# Replacements in a nanobody against a DUF2635 protein

A glutamate sits in a loop of the target, a DUF2635 domain-containing protein from Desulfovibrionales, and takes hydrogen bonds from two loops of the starting nanobody. Nearby, a target helix lies against the binder's framework.

Target sequence: MAQNTLYLKPAKGRVVRDPRDGKALPEHGKPVLATSYWTRRLRDGDVEKTTAQAVKKAEDALAKIAKEE

Starting nanobody: QVKLEESGGGLVQAGGSLRLSCAASERPGSNDQMAWFRQAPGAEREFVAVINWSTGSTYYADSVKGRFTISRDNAKVTVYLQMNNLKREDTAVYFCAVIRLPSYGDFSGARVYWGQGTQVTVSS

Predicted structure:
């Protein structure tokens, strides 16, 4: 079984928690392992795929906002 | 223009807890996020936590994960920051902000409205 990293975000209007830390997924997404838990969330439409680049862009934007006067 | 009123700051011993509040003068829109930022003496202001007003989705800086919780009370148009297990490094002025996006996911067009800040001081 190949281990893959997925970048997942909650589907619009959903709050989806990561069982490892109990925290809701960020709206812009985060990396997770492609476990049966996350595969099921994907199949059921609770989460959507995104990309590492999109997640980094959102994180960079928050950092930029922090430094604005 | 939205006005933000922070409260709940103060002096607290290391290991203690504090809850900050930020009341907004107008209800945030469906794409709006409310956030906390902080600025320690001599440092750049940094992101702490954000919540999407309509969905309740949250995101935290790594430095506060597991210790801080952002939440909202829709009826009071208020966002909270529950800070537990406080450390000296958490000493800062904490700013509430509304991040207003003109279209979904477009941070390049974001407008940010800042509160005046509330001081949190963690003593040893």
């Amino acid at each position: 079984m190949a281990q893959n990293t997925l970048y997942l975000k909650p589907a619009k209007g959903r709050v989806v928690r990561d069982p490892r830390d109990g925290k809701a997924l960020p709206e812009h997404g985060k990396p997770v392992l492609a476990t049966s838990y996350w595969t099921r969330r994907l199949r059921d439409g609770d989460v959507e795929k995104t990309t590492a680049q999109a997640v980094k862009k959102a994180e960079d934007a928050l950092a930029k906002i922090a430094k604005e006067e | 223009q939205v006005k933000l009123e922070e409260s709940g700051g103060g002096l607290v011993q290391a290991g203690g807890s504090l809850r900050l509040s930020c009341a907004a003068s107008e209800r945030p829109g469906s794409n709006d996020q409310m956030a906390w930022f902080r600025q320690a003496p001599g440092a750049e202001r940094e992101f702490v936590a954000v919540i999407n007003w309509s969905t309740g989705s949250t995101y935290y800086a790594d430095s506060v994960k597991g210790r801080f919780t952002i939440s909202r009370d829709n009826a009071k148009v208020t966002v909270y920051l529950q800070m537990n297990n406080l450390k000296r490094e958490d000493t800062a002025v904490y700013f509430c902000a509304v991040i207003r996006l003109p279209s979904y996911g477009d941070f390049s067009g974001a407008r940010v409205y800042w509160g005046q800040g509330t001081q949190v001081t963690v003593s040893s």

All structures and outcomes here are computed, and none has been confirmed by experiment. Residues are numbered sequentially along each chain, not by an antibody scheme.

The glutamate is target Glu27, held by binder Gln33 and Asn52. On the helix, binder Phe47 meets target Leu62, while binder Phe37, Ile99, Val112 and Trp114 gather around target Ile65. The starting design is the first running best.

## Round 1: S108V

Binder Ser108, in CDR3, has no steady contact with the target. What is the verdict on S108V?

Result: Neutral, as predicted binding is about the same. Valine only grazes target Ala61, probably burying too little surface to matter. Ser108 stays.

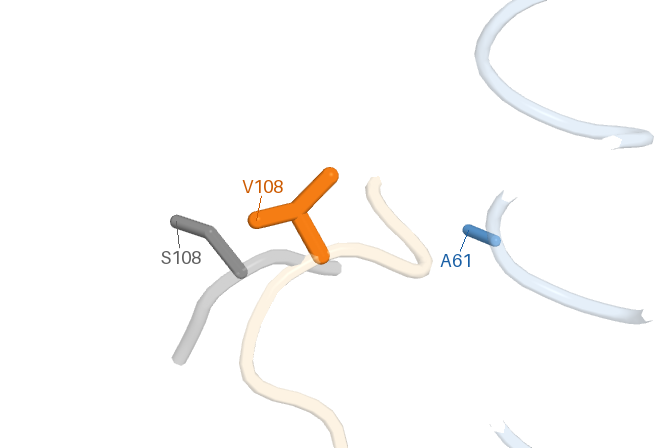
S108V beside target Ala61, with the old side chain gray, the new one orange and target residues blue. The close-ups each come from a single predicted structure, whose polar contacts are dashed; some don't hold up in repeat predictions, and the text doesn't count them.

## Round 2: Y59L

Binder Tyr59, in CDR2, rests against target Pro26, His28, Glu59 and Leu62, and hydrogen-bonds to that glutamate. Is Y59L one to keep, cut or be indifferent to?

Result: Cut, since predicted binding worsens. The variant has no reliable pose. Leucine is hydrophobic, but may lack the broad, flat surface needed to span this patch.

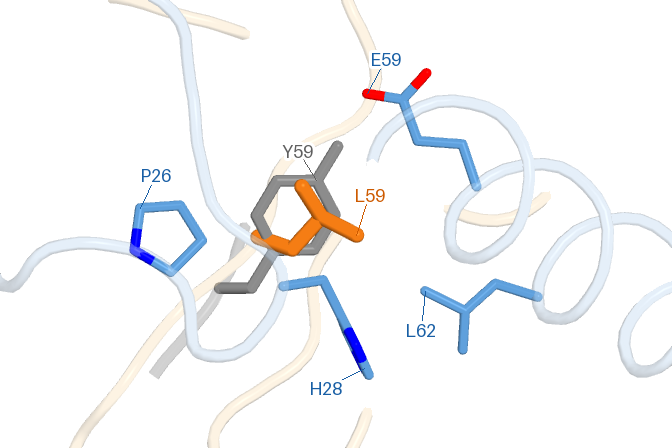
Y59L with target Pro26, His28, Glu59 and Leu62.

## Round 3: Y59K

Binder Tyr59 bridges the target's His28 loop and Leu62 helix. If Y59K were the only difference from the running best, would binding remain the same?

Result: No, it is predicted to decrease. Lysine could in principle pair with target Glu59, but no dependable pose emerges. A flexible, charged chain seems a poor substitute for the ring.

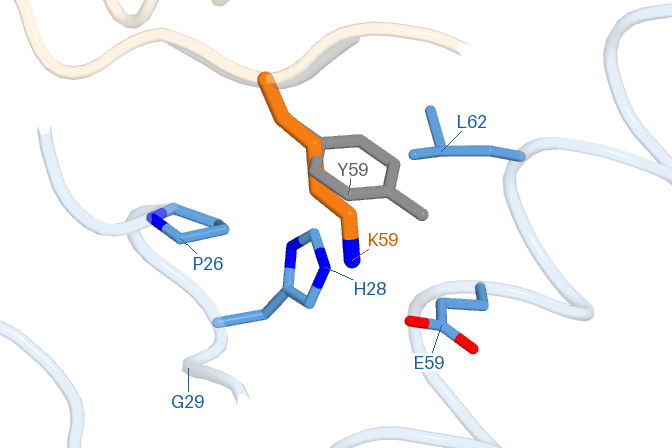
Y59K laid onto the earlier design's pose, near target Pro26, His28, Glu59 and Leu62.

## Round 4: Y59V

Imagine that Y59V puts a short, branched side chain where binder Tyr59 touches target Pro26, His28, Glu59 and Leu62. How would affinity compare?

Result: Predicted affinity is lower, and the pose is uncertain. Valine probably cannot reach both loop and helix. Tyr59 stays.

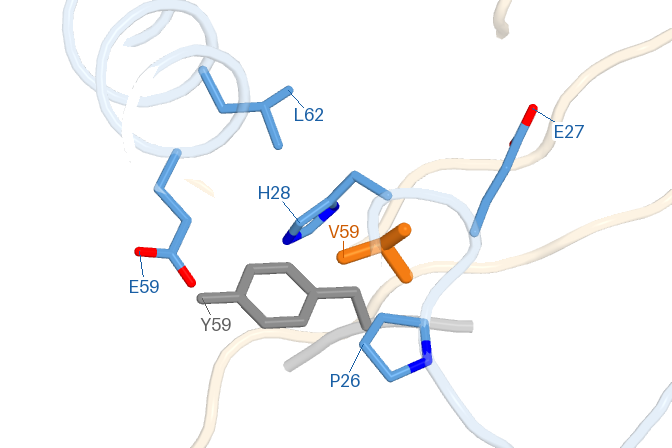
Y59V with target Pro26, Glu27, His28, Glu59 and Leu62.

## Round 5: N52S and Y104P

Binder Asn52, in CDR2, lies against target Glu27 and hydrogen-bonds to it, while Tyr104, in CDR3, makes no steady contact. What do N52S and Y104P together do to complex formation?

Result: Complex formation is predicted to be favored, and both replacements enter the running best. Ser52 preserves both interactions, Pro104 brushes Glu27, and binder Phe107 now meets target Ala58. Proline restricts the backbone and may help position CDR3, but neither replacement can be credited alone.

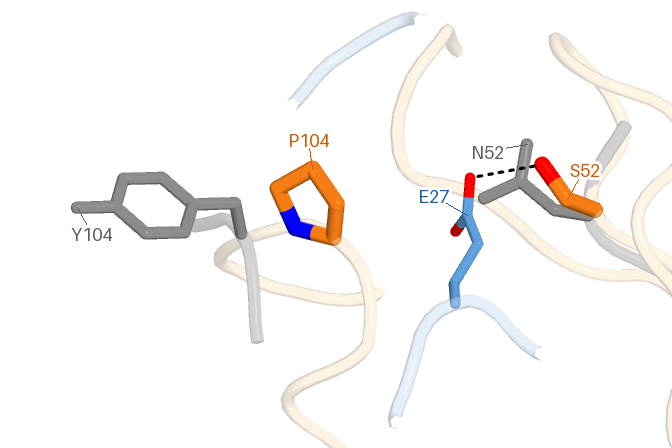
Y104P and N52S around target Glu27, with the old binder laid onto the new pose.

## Round 6: S57R

In the running best, Ser57 of CDR2 hydrogen-bonds to the backbone of target Leu25. What is the verdict on S57R?

Result: Strongly detrimental in the prediction, with no trustworthy pose. A small hydroxyl can tuck in beside a backbone, where long, charged arginine probably lacks room.

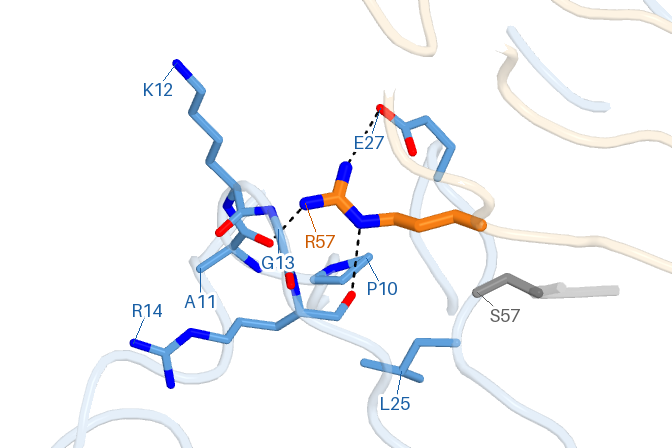
S57R among target Pro10, Lys12, Arg14, Leu25 and Glu27.

## Round 7: I99L

Binder Ile99, in CDR3, sits against target Ile65. Should I99L be kept, cut or treated with indifference?

Result: Kept, because predicted binding improves, making this the running best. Leu99 touches target Leu62 and Ile65 only lightly, but binder Phe107 gains contact with target His28. Moving the side chain's branch point may let CDR3 settle better, so the benefit could be indirect.

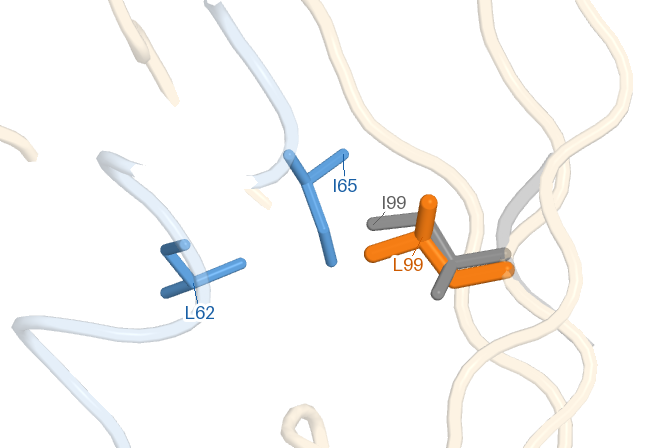
I99L with target Leu62 and Ile65.

## Round 8: V112L

Binder Val112, in CDR3, also rests on target Ile65. With V112L as the only difference, would binding remain the same?

Result: No, it is predicted to fall sharply, so Val112 stays. Leucine still lies against Ile65, and the contacts do not explain the loss. The extra length may crowd this hydrophobic cluster.

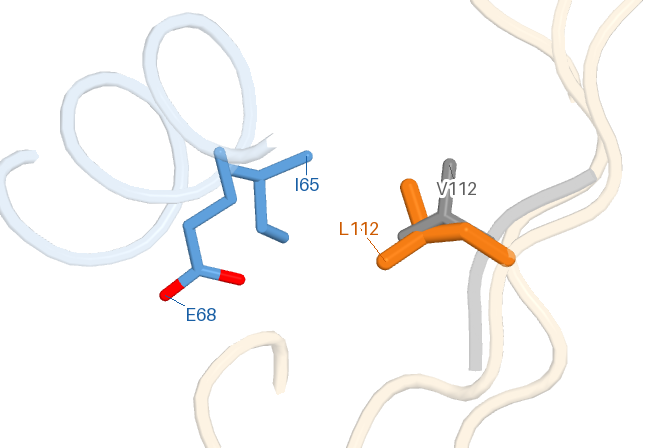
V112L with target Ile65 and Glu68.

## Round 9: T58Y

Binder Thr58, in CDR2, skims target Ala24 and Pro26. How would a version carrying T58Y compare in affinity?

Result: Its predicted affinity is lower, and Thr58 stays. Tyrosine adds target Lys23, but all its contacts remain glancing. The ring apparently finds nowhere to bury itself, though that alone does not explain the decline.

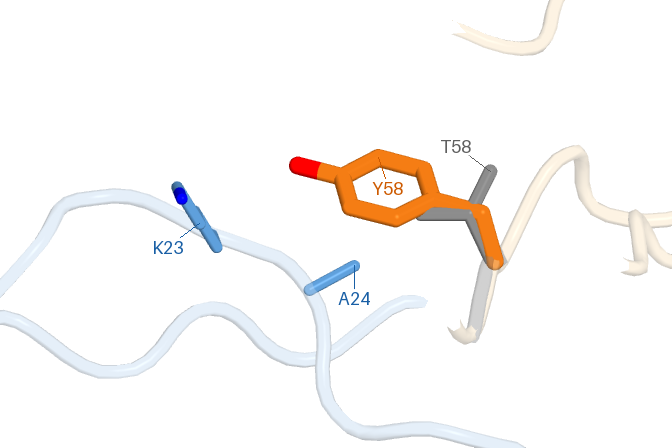
T58Y with target Lys23 and Ala24.

## Round 10: S57H

Binder Ser57 holds the backbone of target Leu25 through a hydrogen bond. What does S57H do to complex formation?

Result: Complex formation is predicted to be strongly disfavored. Histidine contacts target Pro10, Val15 and Glu27 and bonds to the Arg14 backbone, but the Leu25 bond disappears and binder Thr55 leaves target Gly13. As with arginine, bulk probably disturbs a close fit, which the new contacts do not repay.

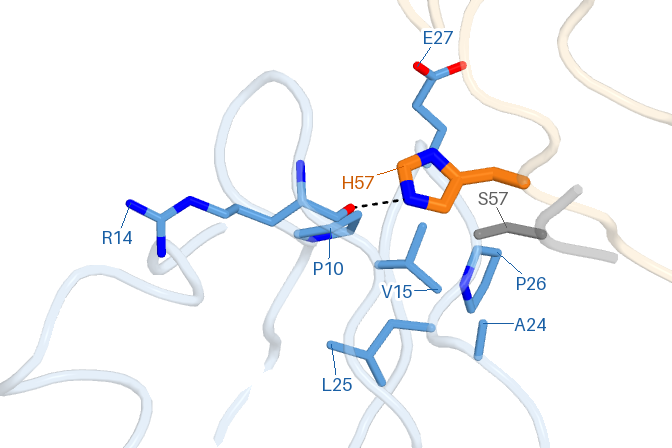
S57H among target Pro10, Arg14, Val15, Leu25 and Glu27.

## Round 11: T55S and P104Y

Binder Thr55, in CDR2, nestles against target Gly13 and Val15 and hydrogen-bonds to Glu27. Binder Pro104 lightly touches target Lys9, Lys12 and Glu27. What is the verdict on T55S with P104Y?

Result: Strongly detrimental to predicted binding, so neither is carried forward. Ser55 keeps the hydrogen bond but loses the packing, and binder Ser57 releases target Leu25. The restored tyrosine lies against target Lys12 and Glu27. Losing threonine's methyl, proline's rigidity or both could be responsible.

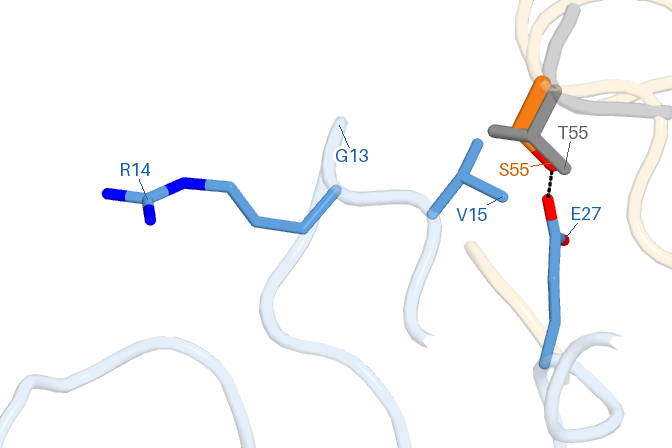
T55S with target Gly13, Arg14, Val15 and Glu27.

## Round 12: Y59F

Binder Tyr59 now contacts target His28, Glu59 and Leu62, with its hydroxyl bonded to the glutamate. Is the call on Y59F keep, cut or indifferent?

Result: Keep, as predicted binding improves and Phe59 joins the running best. The ring retains its packing partners without the hydrogen bond. This suggests that the aromatic surface is what matters, and that the hydroxyl may not repay the cost of shedding its water.

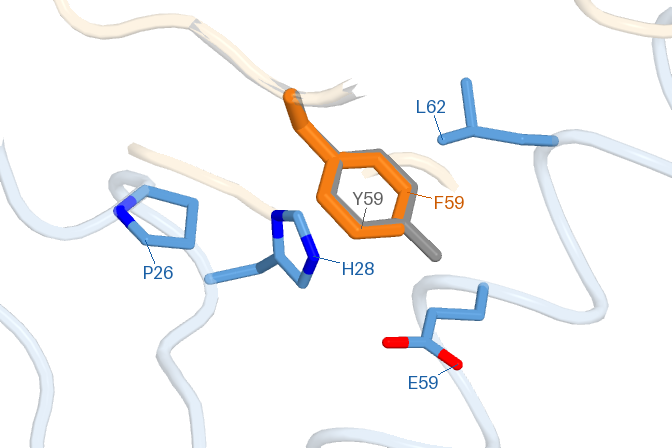
Y59F with target Pro26, His28, Glu59 and Leu62.

## Round 13: L99Y and G105I

In CDR3, binder Leu99 brushes target Leu62 and Ile65, and binder Gly105 grazes target Glu27, His28 and Ala58. Would binding remain the same with L99Y and G105I?

Result: No, it is predicted to drop steeply, and the pose is unreliable. Both replacements add bulk close to the target, and isoleucine also restricts the backbone more than glycine. Either could upset the loop.

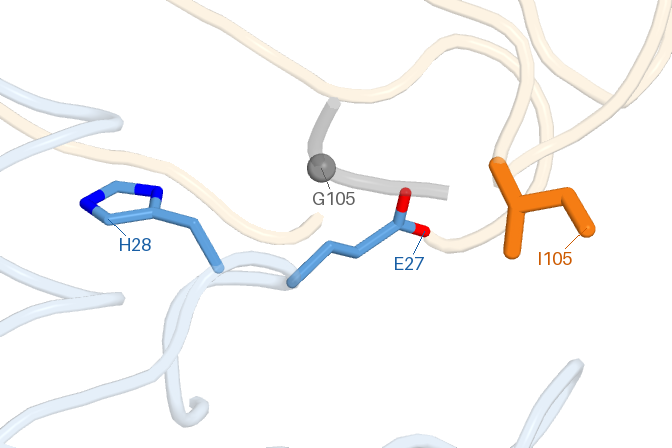
G105I laid onto the earlier design's pose, beside target Glu27 and His28.

## Round 14: F59D and G105H

Binder Phe59 covers target His28, Glu59 and Leu62, while binder Gly105 passes close to target Glu27, His28 and Ala58. How would affinity compare with F59D and G105H?

Result: Predicted affinity is far lower, with no convincing pose. Aspartate removes the ring and brings negative charge toward target Glu59, while histidine may not fit in glycine's place. Their effects cannot be separated.

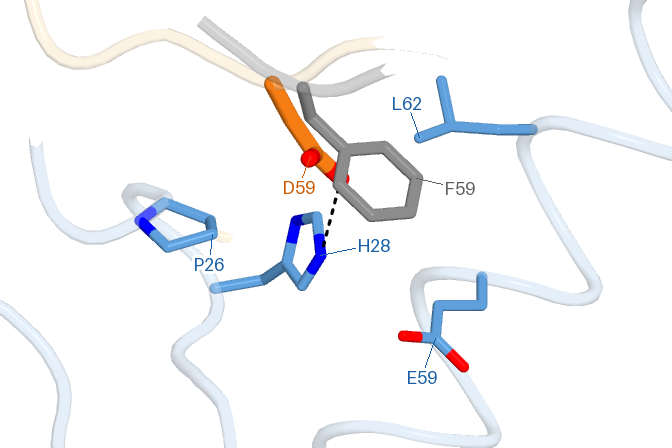
F59D with target Pro26, His28, Glu59 and Leu62.

## Round 15: F59N and F107M

Binder Phe59 and Phe107 both contact target His28 and Leu62, with the first also reaching Glu59 and the second Ala58. What do F59N and F107M do to complex formation?

Result: Complex formation is predicted to be heavily disfavored, and the pose is in doubt. Polar asparagine and flexible methionine probably cover this patch less well than two rings. Other non-aromatic residues at binder position 59 already fare poorly, so Phe107's own importance remains unsettled.

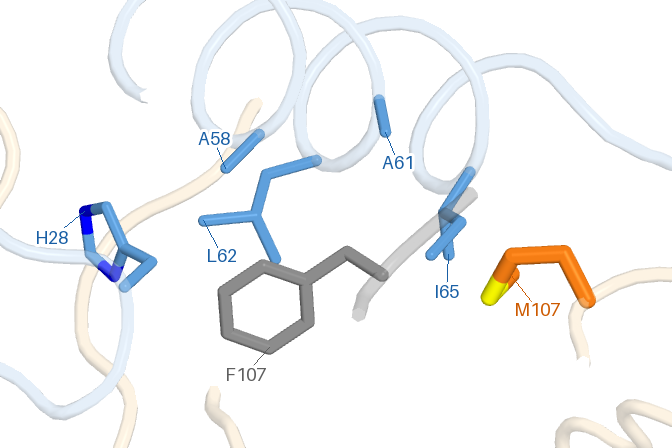
F107M laid onto the earlier design's pose, near target His28, Ala58, Ala61, Leu62 and Ile65.

## Round 16: F59L

Binder Phe59 spans target His28, Glu59 and Leu62. What is the verdict on F59L?

Result: Strongly detrimental to predicted binding, so Phe59 stays. Leucine keeps only His28. Binder Ser57 trades its bond to target Leu25 for one to Glu27 and a contact with Ala24. Binder Pro104 presses closer to Glu27, while Ser52 stops packing against it. The ring thus appears both to reach the helix and to hold CDR2 in place.

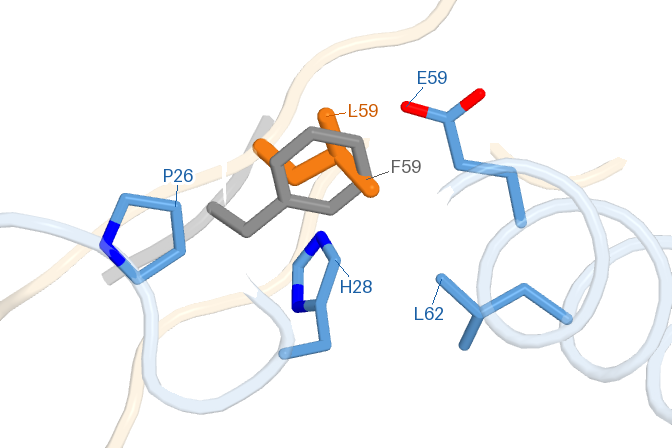
F59L with target Pro26, His28, Glu59 and Leu62.

## What this target wants from a binder

The best design overall carries N52S, Y59F, I99L and Y104P. It is predicted to bind far better than the start, with a confidently modelled interface.

Final nanobody: QVKLEESGGGLVQAGGSLRLSCAASERPGSNDQMAWFRQAPGAEREFVAVISWSTGSTFYADSVKGRFTISRDNAKVTVYLQMNNLKREDTAVYFCAVLRLPSPGDFSGARVYWGQGTQVTVSS

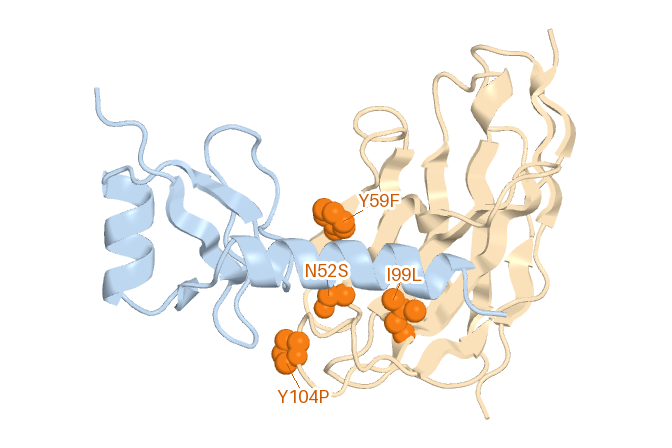
The final complex, with the target pale blue, the binder pale orange and side chains that differ from the start as orange spheres.

The predictions favor an aromatic ring at binder position 59, preferably phenylalanine, sharing target His28 and Leu62 with binder Phe107. Around target Glu27 they favor compact hydrogen-bonding side chains: binder Ser52 and Thr55 join Gln33, while Ser57 holds the target's Leu25 backbone. Binder Pro104, which arrives together with Ser52, rests against target Lys12.

Along the helix, they favor closely fitted hydrophobic residues, with leucine at binder position 99 and valine at 112. The framework supplies further contacts that no round tests: Phe37, Phe47 and Trp114 cover the helix, Glu44 forms a salt bridge with target Lys67, and Arg45 bonds to the backbone of target Ala66 and Glu68.

The predictions argue against non-aromatic residues at binder position 59, bulk at 57 or 58, and leucine at 112. Enlarging Gly105 is also suspect, although it is only tried alongside other replacements.